# Minibinder variants against a DUF1553 domain-containing protein

The target was a DUF1553 domain-containing protein from Planctomycetia.

Target sequence: MLNSSEVQGKIADGNGRSGKFANDKDRPTDAKIKELYRWVYSREPDAEEMKIALAHVEKHKDTPKLAYEDIIWALINSKEFLFNH

Starting binder sequence: QEEEEEEEIEDRIIEDFLKYMLNVAKTIDENADGDDKIKMMVRRIIFLILIAQIKFRAFRRNNNKKKTKKSTDKIKKLMKKLIKKIRKLLKKQ

Modelled complex:
Amino acid sequence: MLNSSEVQGKIADGNGRSGKFANDKDRPTDAKIKELYRWVYSREPDAEEMKIALAHVEKHKDTPKLAYEDIIWALINSKEFLFNH
Amino acid sequence: QEEEEEEEIEDRIIEDFLKYMLNVAKTIDENADGDDKIKMMVRRIIFLILIAQIKFRAFRRNNNKKKTKKSTDKIKKLMKKLIKKIRKLLKKQ
């Protein structure tokens, strides 16, 4: 999974998003998480997914770029596992 | 009825595996104080497992819980990769 060129390419595309999200002080964290889900999963997170993602960003608020990179990594690596319907 | 019981047993095995892997990952996190590289990777694995648990429980509850071989194979592939990642972290200790 991590060694696939497809997965690595999607993670690299996400790195620009994580930096922009960390620097964007105008949008709330939940809106940023929704954008990541739409980008990777073509859907918004449900309430349980949002709760876990918000808690992760808050726990790592001193390194927000890395926190969003963690979320991107997990979404991409779980895309084949998740039941989209 | 036999087919339905087999699917329920498989679902419980998958859920128990995810719970077990979460506990192992949490133990690695507790024992990795002072190793920033291990802490970073294990936090990503913990987050991945939490997402997988939520989606699998939702899948079990949904009216669209009819499984395909493709869905089951994806879960097994993820489980194998989780084992490989955790083994690698344990060797670095």

All structures and effects on binding described here were computed predictions, not laboratory measurements.

## 1. R44K and F47A

What R44K and F47A did to predicted binding was weaken it, so the starting design remained the current lead. On binder helix 2, R44 had formed a salt bridge with target D70 and lain against W73, while F47 had contacted target I52, A53, H56, I71 and A74. The variant could not be placed reliably on the target, and neither replacement could be blamed individually.

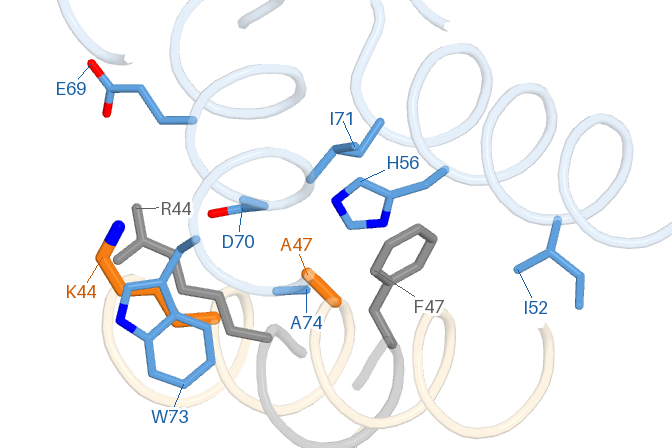
F47A and R44K near target I52, H56, D70, W73 and A74, with old side chains gray, new ones orange and target residues blue. In every panel, a dashed line is a polar contact in that particular model; the text follows the consensus of the predictions, so the two can differ.

## 2. R43H and F59Y

The R43H and F59Y variant was predicted to associate less readily than the current lead and was dropped. Binder R43 had hydrogen-bonded to target H60 and paired with D70, and binder F59 had rested on target F83. No dependable binding mode emerged. Histidine, shorter and mostly uncharged, may have been a poor partner for D70, though F59Y could also have contributed.

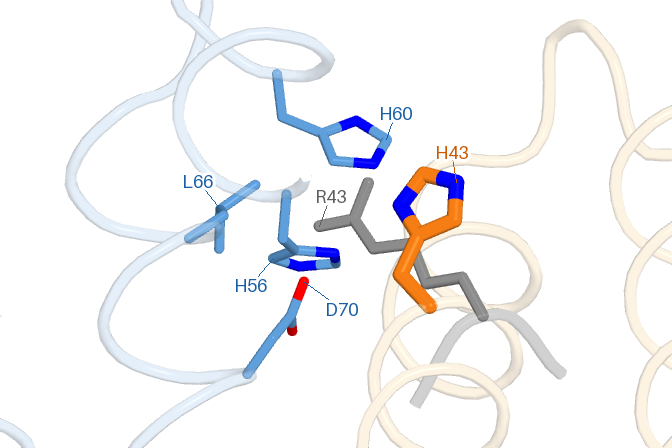
R43H near target H56, H60, L66 and D70.

## 3. F47W and L48T

Once F47W and L48T were in the sequence, predicted affinity was lower, and the lead stood. Binder L48 had packed against target W73 and S78. Threonine offered less nonpolar surface there, while tryptophan added bulk at neighboring position 47. Either might explain why the variant found no convincing placement.

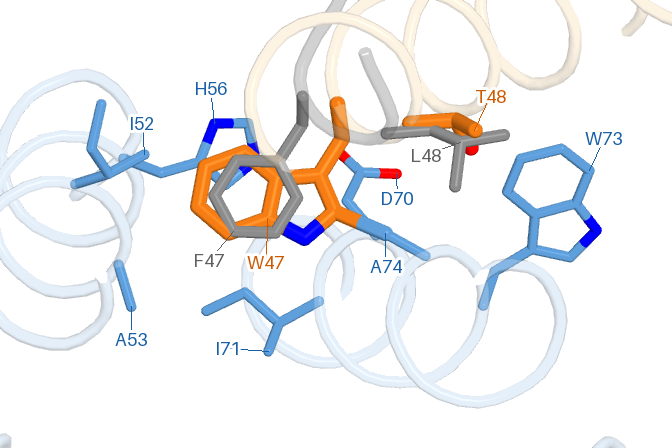
F47W and L48T near target I52, H56, W73 and A74.

## 4. F47V and L48Y

With F47V and L48Y, the binder was expected to bind less avidly, and the pair was discarded. The variant shrank the side chain facing target H56 and A74 and enlarged the one facing W73 and S78. Its position on the target was uncertain, so the two effects could not be separated.

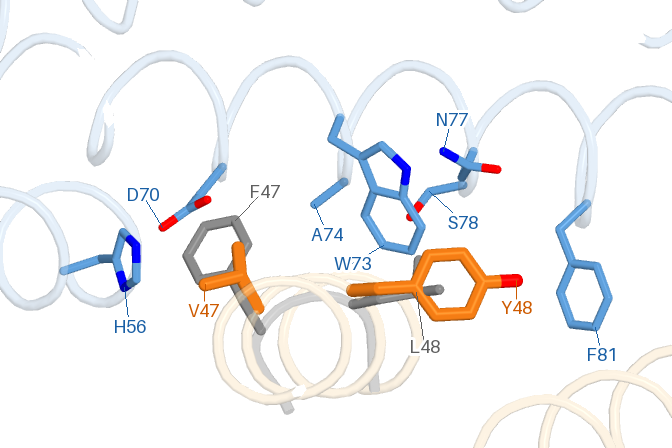
F47V and L48Y near target H56, W73, A74 and S78.

## 5. R44Y, I75L and K77N

Judged against the current lead, R44Y, I75L and K77N conferred diminished predicted binding and were not kept. On binder helix 3, I75 had touched target F83, whereas K77 had no consistent partner. Tyrosine at 44 could not supply the salt bridge to target D70, a plausible cause, but no reliable complex was available to show it.

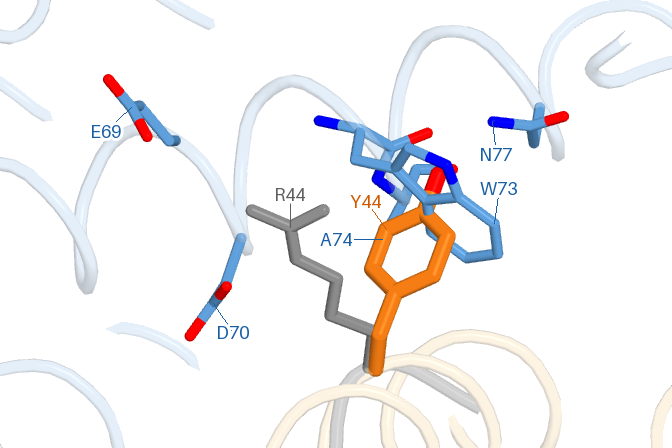
R44Y near target D70, W73 and N77, with the variant laid onto the earlier design's pose.

## 6. R44P and F59V

What R44P and F59V did in the model was weaken binding, leaving the lead unchanged. Proline removed the charge facing target D70 and may have strained helix 2, while valine shortened the side chain facing target F83. The variant settled into no clear orientation.

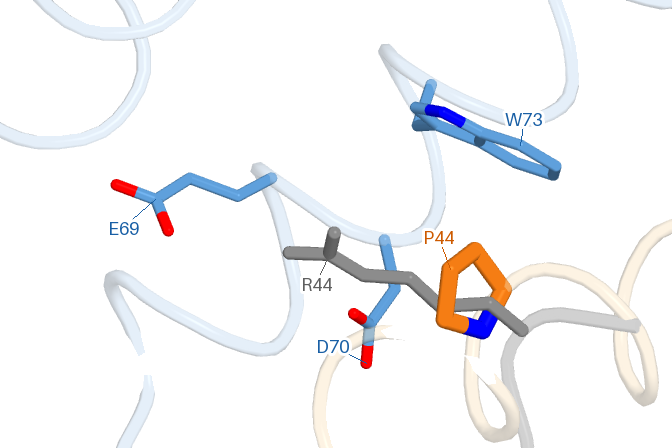
R44P near target E69, D70 and W73.

## 7. F47W and L48N

The F47W and L48N variant was computed to associate less readily and was set aside. Its binding mode was unresolved. Polar asparagine seemed ill-suited to replace leucine against the ring of target W73, but F47W, shared with variant 3, could equally have been responsible.

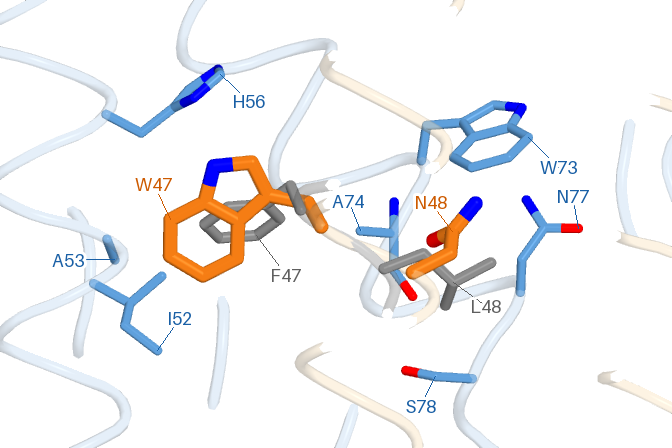
F47W and L48N near target I52, H56, W73 and S78, superimposed on the earlier design's pose.

## 8. R57K

Once R57K was in place, predicted affinity was about the same, and the lead was retained. Neither arginine nor lysine at this helix 2 position engaged the target consistently, which probably made the exchange harmless. Elsewhere, binder K74 and K77 came to rest on target F81, and binder F59 left target F83.

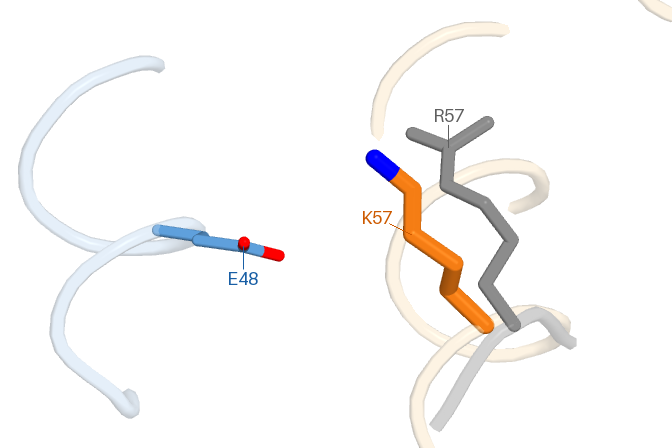
R57K near target E48.

## 9. R43Q and F47Y

With R43Q and F47Y, the binder was predicted to bind less avidly, and neither was carried forward. Glutamine could donate hydrogen bonds but lacked the charge that had paired with target D70. Tyrosine added a hydroxyl near target I52 and A74. With no trustworthy model of the complex, both remained suspects.

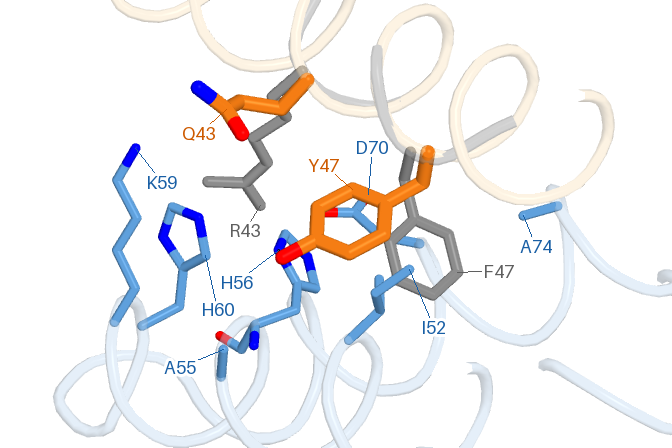
F47Y and R43Q near target I52, H56, H60, D70 and A74.

## 10. I51L and K74N

Judged against the current lead, I51L and K74N conferred greatly improved predicted binding, and this variant became the lead. On binder helix 2, I51 had only grazed target Y37, Y41 and S78, whereas leucine packed against E49 and L82. On helix 3, K74 had brushed target E80 and F81, whereas asparagine lay against both and hydrogen-bonded to the E80 backbone.

Binder F59 lost its contact with target F83. Leucine's different branching and asparagine's short amide apparently fitted better, though their shares of the gain were unknown.

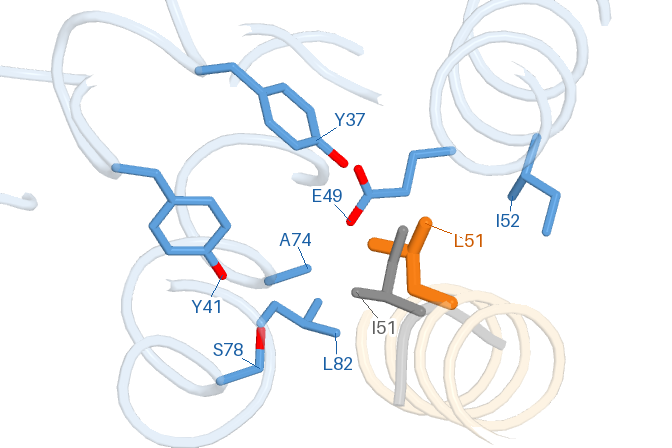
I51L near target Y37, Y41, E49, S78 and L82.

## 11. R43K

What R43K did to predicted binding was weaken it severely, and arginine stayed. Binder R43 had lain against target H60 and formed a salt bridge with D70, but the lysine variant could not be positioned with confidence. Because the charge was conserved, the site probably depended on the reach or the flat, hydrogen-bonding guanidinium group of arginine.

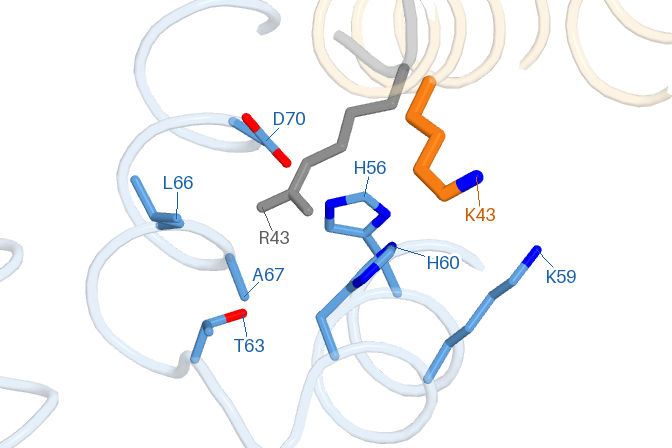
R43K near target H56, H60, L66 and D70.

## 12. T27A, A58Q and S71L

The T27A, A58Q and S71L variant was predicted to associate more readily and became the current lead. On binder helix 2, A58 had scarcely reached target E48, while glutamine hydrogen-bonded to D46 and E48. On helix 3, S71 had skimmed target F81, while leucine packed against L82. Position 27, on helix 1, had no lasting contact before or after.

Binder L51 shifted from target E49 to A74, binder K55 left target L82, and binder K85 left target W73. An amide facing acids and a leucine facing a nonpolar patch were both plausible gains, but neither was tested alone.

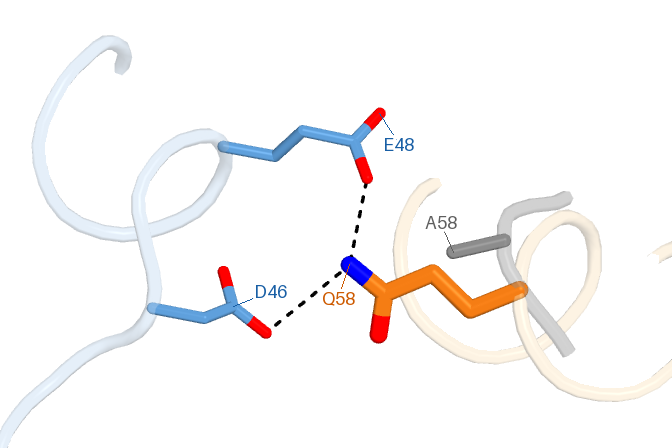
A58Q near target D46 and E48.

## 13. I54A

Once I54A was in the sequence, computed affinity was lower, so isoleucine was kept. On binder helix 2, I54 had spanned target E48, E49 and I52, but alanine reached only E48. Binder L50 and L51 found other contacts, while binder Q58 lost its hydrogen bond to target E48 and binder R43 came off H60. The larger side chain probably both filled this site and steadied the helix against the target.

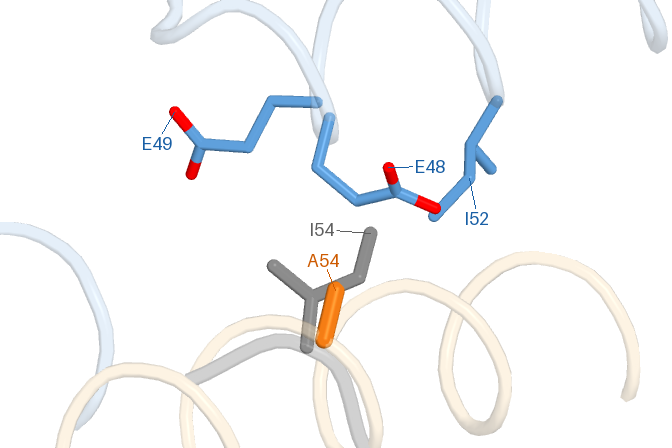
I54A near target E48, E49 and I52.

## 14. F47V

With F47V, the binder was expected to bind more avidly, and the variant took over as lead. Valine kept target H56 and A74 but gave up I52, A53 and I71. Meanwhile, binder M40 gained target L66, binder I45 gained W73, and binder L50 gained I52. The smaller side chain may have let helix 2 sit more snugly. In variant 4, the same replacement had been paired with L48Y on an earlier lead, and either difference might have masked its benefit.

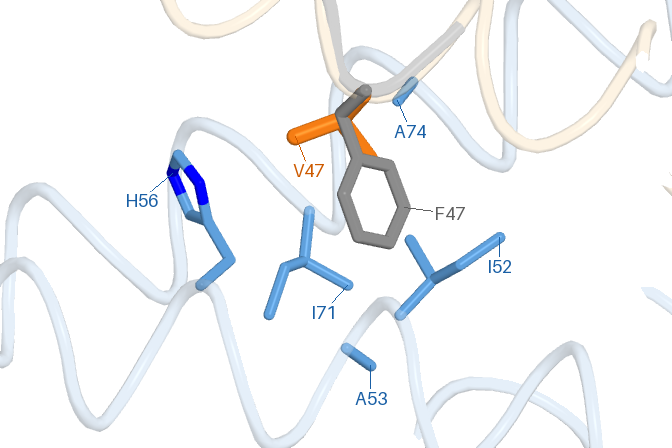
F47V near target I52, A53, H56, I71 and A74.

## 15. R44P, L50Q and K55I

Judged against the current lead, R44P, L50Q and K55I conferred diminished modelled binding and were dropped. Proline still touched target D70 and W73 but made no salt bridge, and glutamine still touched target I52. Binder K55 had paired with target D46 and E49, despite lying near the like-charged target R43. Isoleucine lost those bridges and packed on target L82 and F83.

Binder M40 and M41 also lost contacts, while L51 and K85 found new ones. The missing charge pairs may have outweighed any added packing.

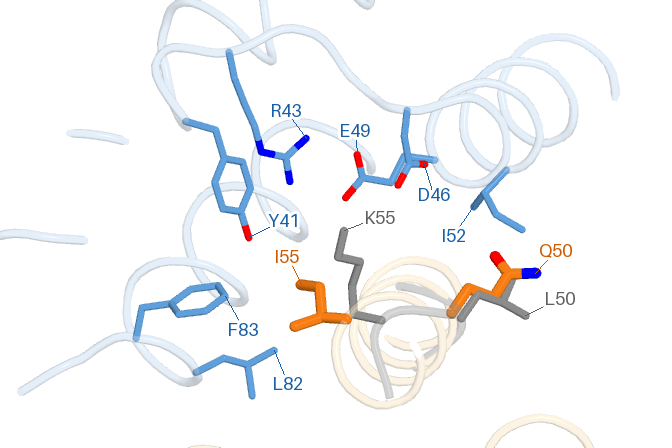
K55I and L50Q near target R43, D46, E49, I52, L82 and F83.

## 16. R44L and L82Y

What R44L and L82Y did to predicted binding was weaken it sharply, and the lead stood. Leucine at 44 could not pair with target D70, and tyrosine added bulk where binder L82, on helix 3, had met target L2. No credible complex emerged, leaving each replacement's part unclear.

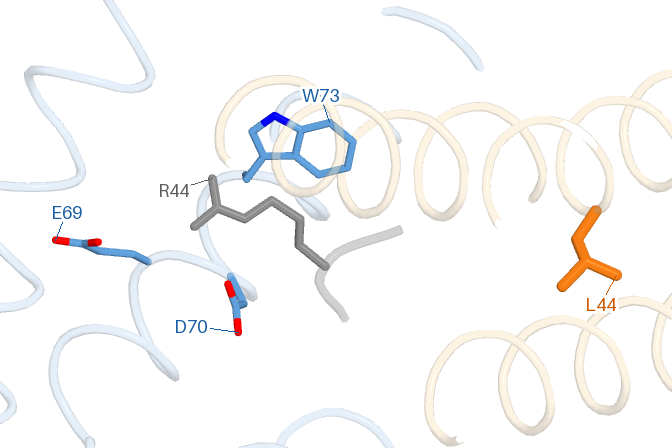
R44L near target E69, D70 and W73, overlaid on the earlier design's pose.

## 17. R44P

The R44P variant was predicted to associate less readily and was not kept. Proline stayed against target D70 and W73 without the salt bridge. Binder M40 came off target L66, M41 off W73, and L51 off E49, just as in variant 15. R44P thus sufficed for a predicted loss, probably through the missing charge and perhaps through distortion of the helix.

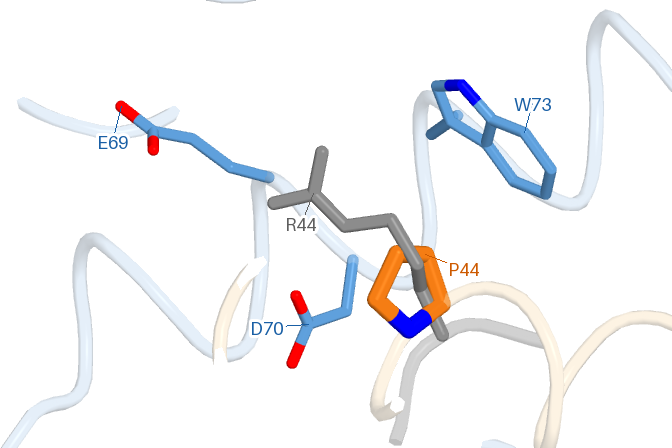
R44P near target E69, D70 and W73.

## 18. L50Q, K81I and L90I

Once L50Q, K81I and L90I were introduced, expected affinity was lower, and the lead was unchanged. Binder K81, on helix 3, had lain across target L2 and F81, but the shorter isoleucine reached only L2. Glutamine at 50 still met target I52, and position 90 had no regular partner either way.

Binder N74 gained a hydrogen bond to the target F81 backbone, while packing by binder M41, L51 and Q58 thinned. Shorter reach at 81 or polarity at 50 could have been the cause.

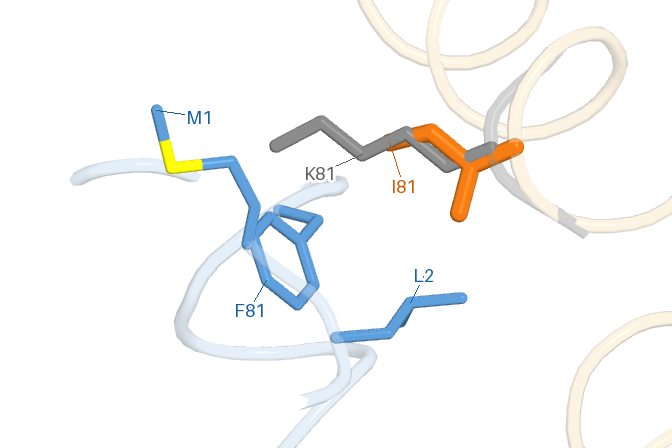
K81I near target M1, L2 and F81.

## 19. I45L

With I45L, the binder was predicted to bind less avidly, so isoleucine was retained. On binder helix 2, I45 had packed against target W73, which leucine only grazed. Binder M40 also lost target L66, and binder L51 lost A74. Since these side chains are isomers, branching seemed to matter more than size.

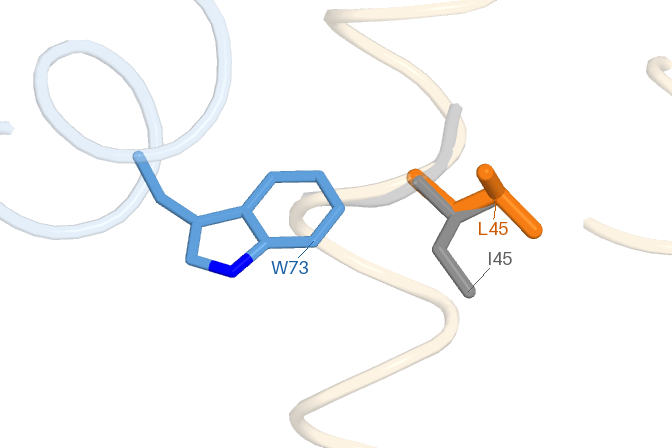
I45L near target W73.

## Final design and what the predictions favored

Variant 14 was the best overall. It carried T27A, F47V, I51L, A58Q, S71L and K74N, with a confidently modelled interface and far better predicted binding than the start.

Final binder sequence: QEEEEEEEIEDRIIEDFLKYMLNVAKAIDENADGDDKIKMMVRRIIVLILLAQIKFRQFRRNNNKKKTKKLTDNIKKLMKKLIKKIRKLLKKQ

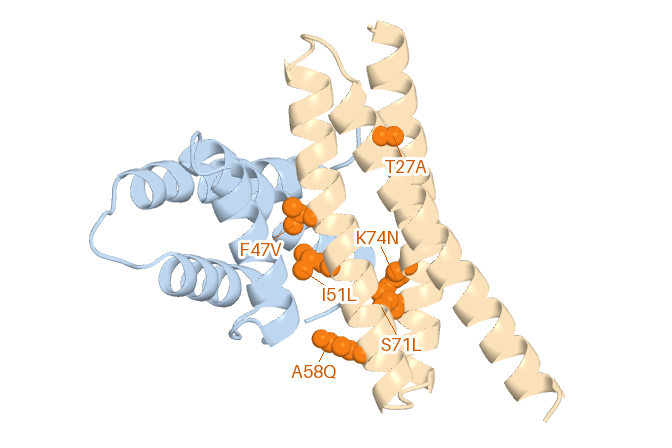
The whole final complex, with the target pale blue, the binder pale orange and side chains that differ from the start as orange spheres.

The predictions favored a binder whose helix 2 presented arginines at 43 and 44 to target D70, followed by closely fitted aliphatic side chains. These were I45 and L48 against target W73, V47 against H56 and A74, L51 against E49 and A74, and I54 across E48, E49 and I52. Farther along, binder K55, Q58 and R61 supplied positive charges and hydrogen-bond donors to the acidic target patch of D46, E48 and E49.

On helix 3, the favored design set L71 and L78 against the target's F81, L82 and F83 stretch, with N74 hydrogen-bonding to its backbone and binder K81 and L82 covering target L2. The benefits at binder positions 51, 58, 71 and 74 were seen only in combinations.

The clearest replacements to avoid were lysine at 43, proline at 44, leucine at 45 and alanine at 54, each of which lowered predicted binding on its own. Every variant that replaced R43, R44, L48 or L50, or put tryptophan or tyrosine at 47, also fared worse, although most carried other changes.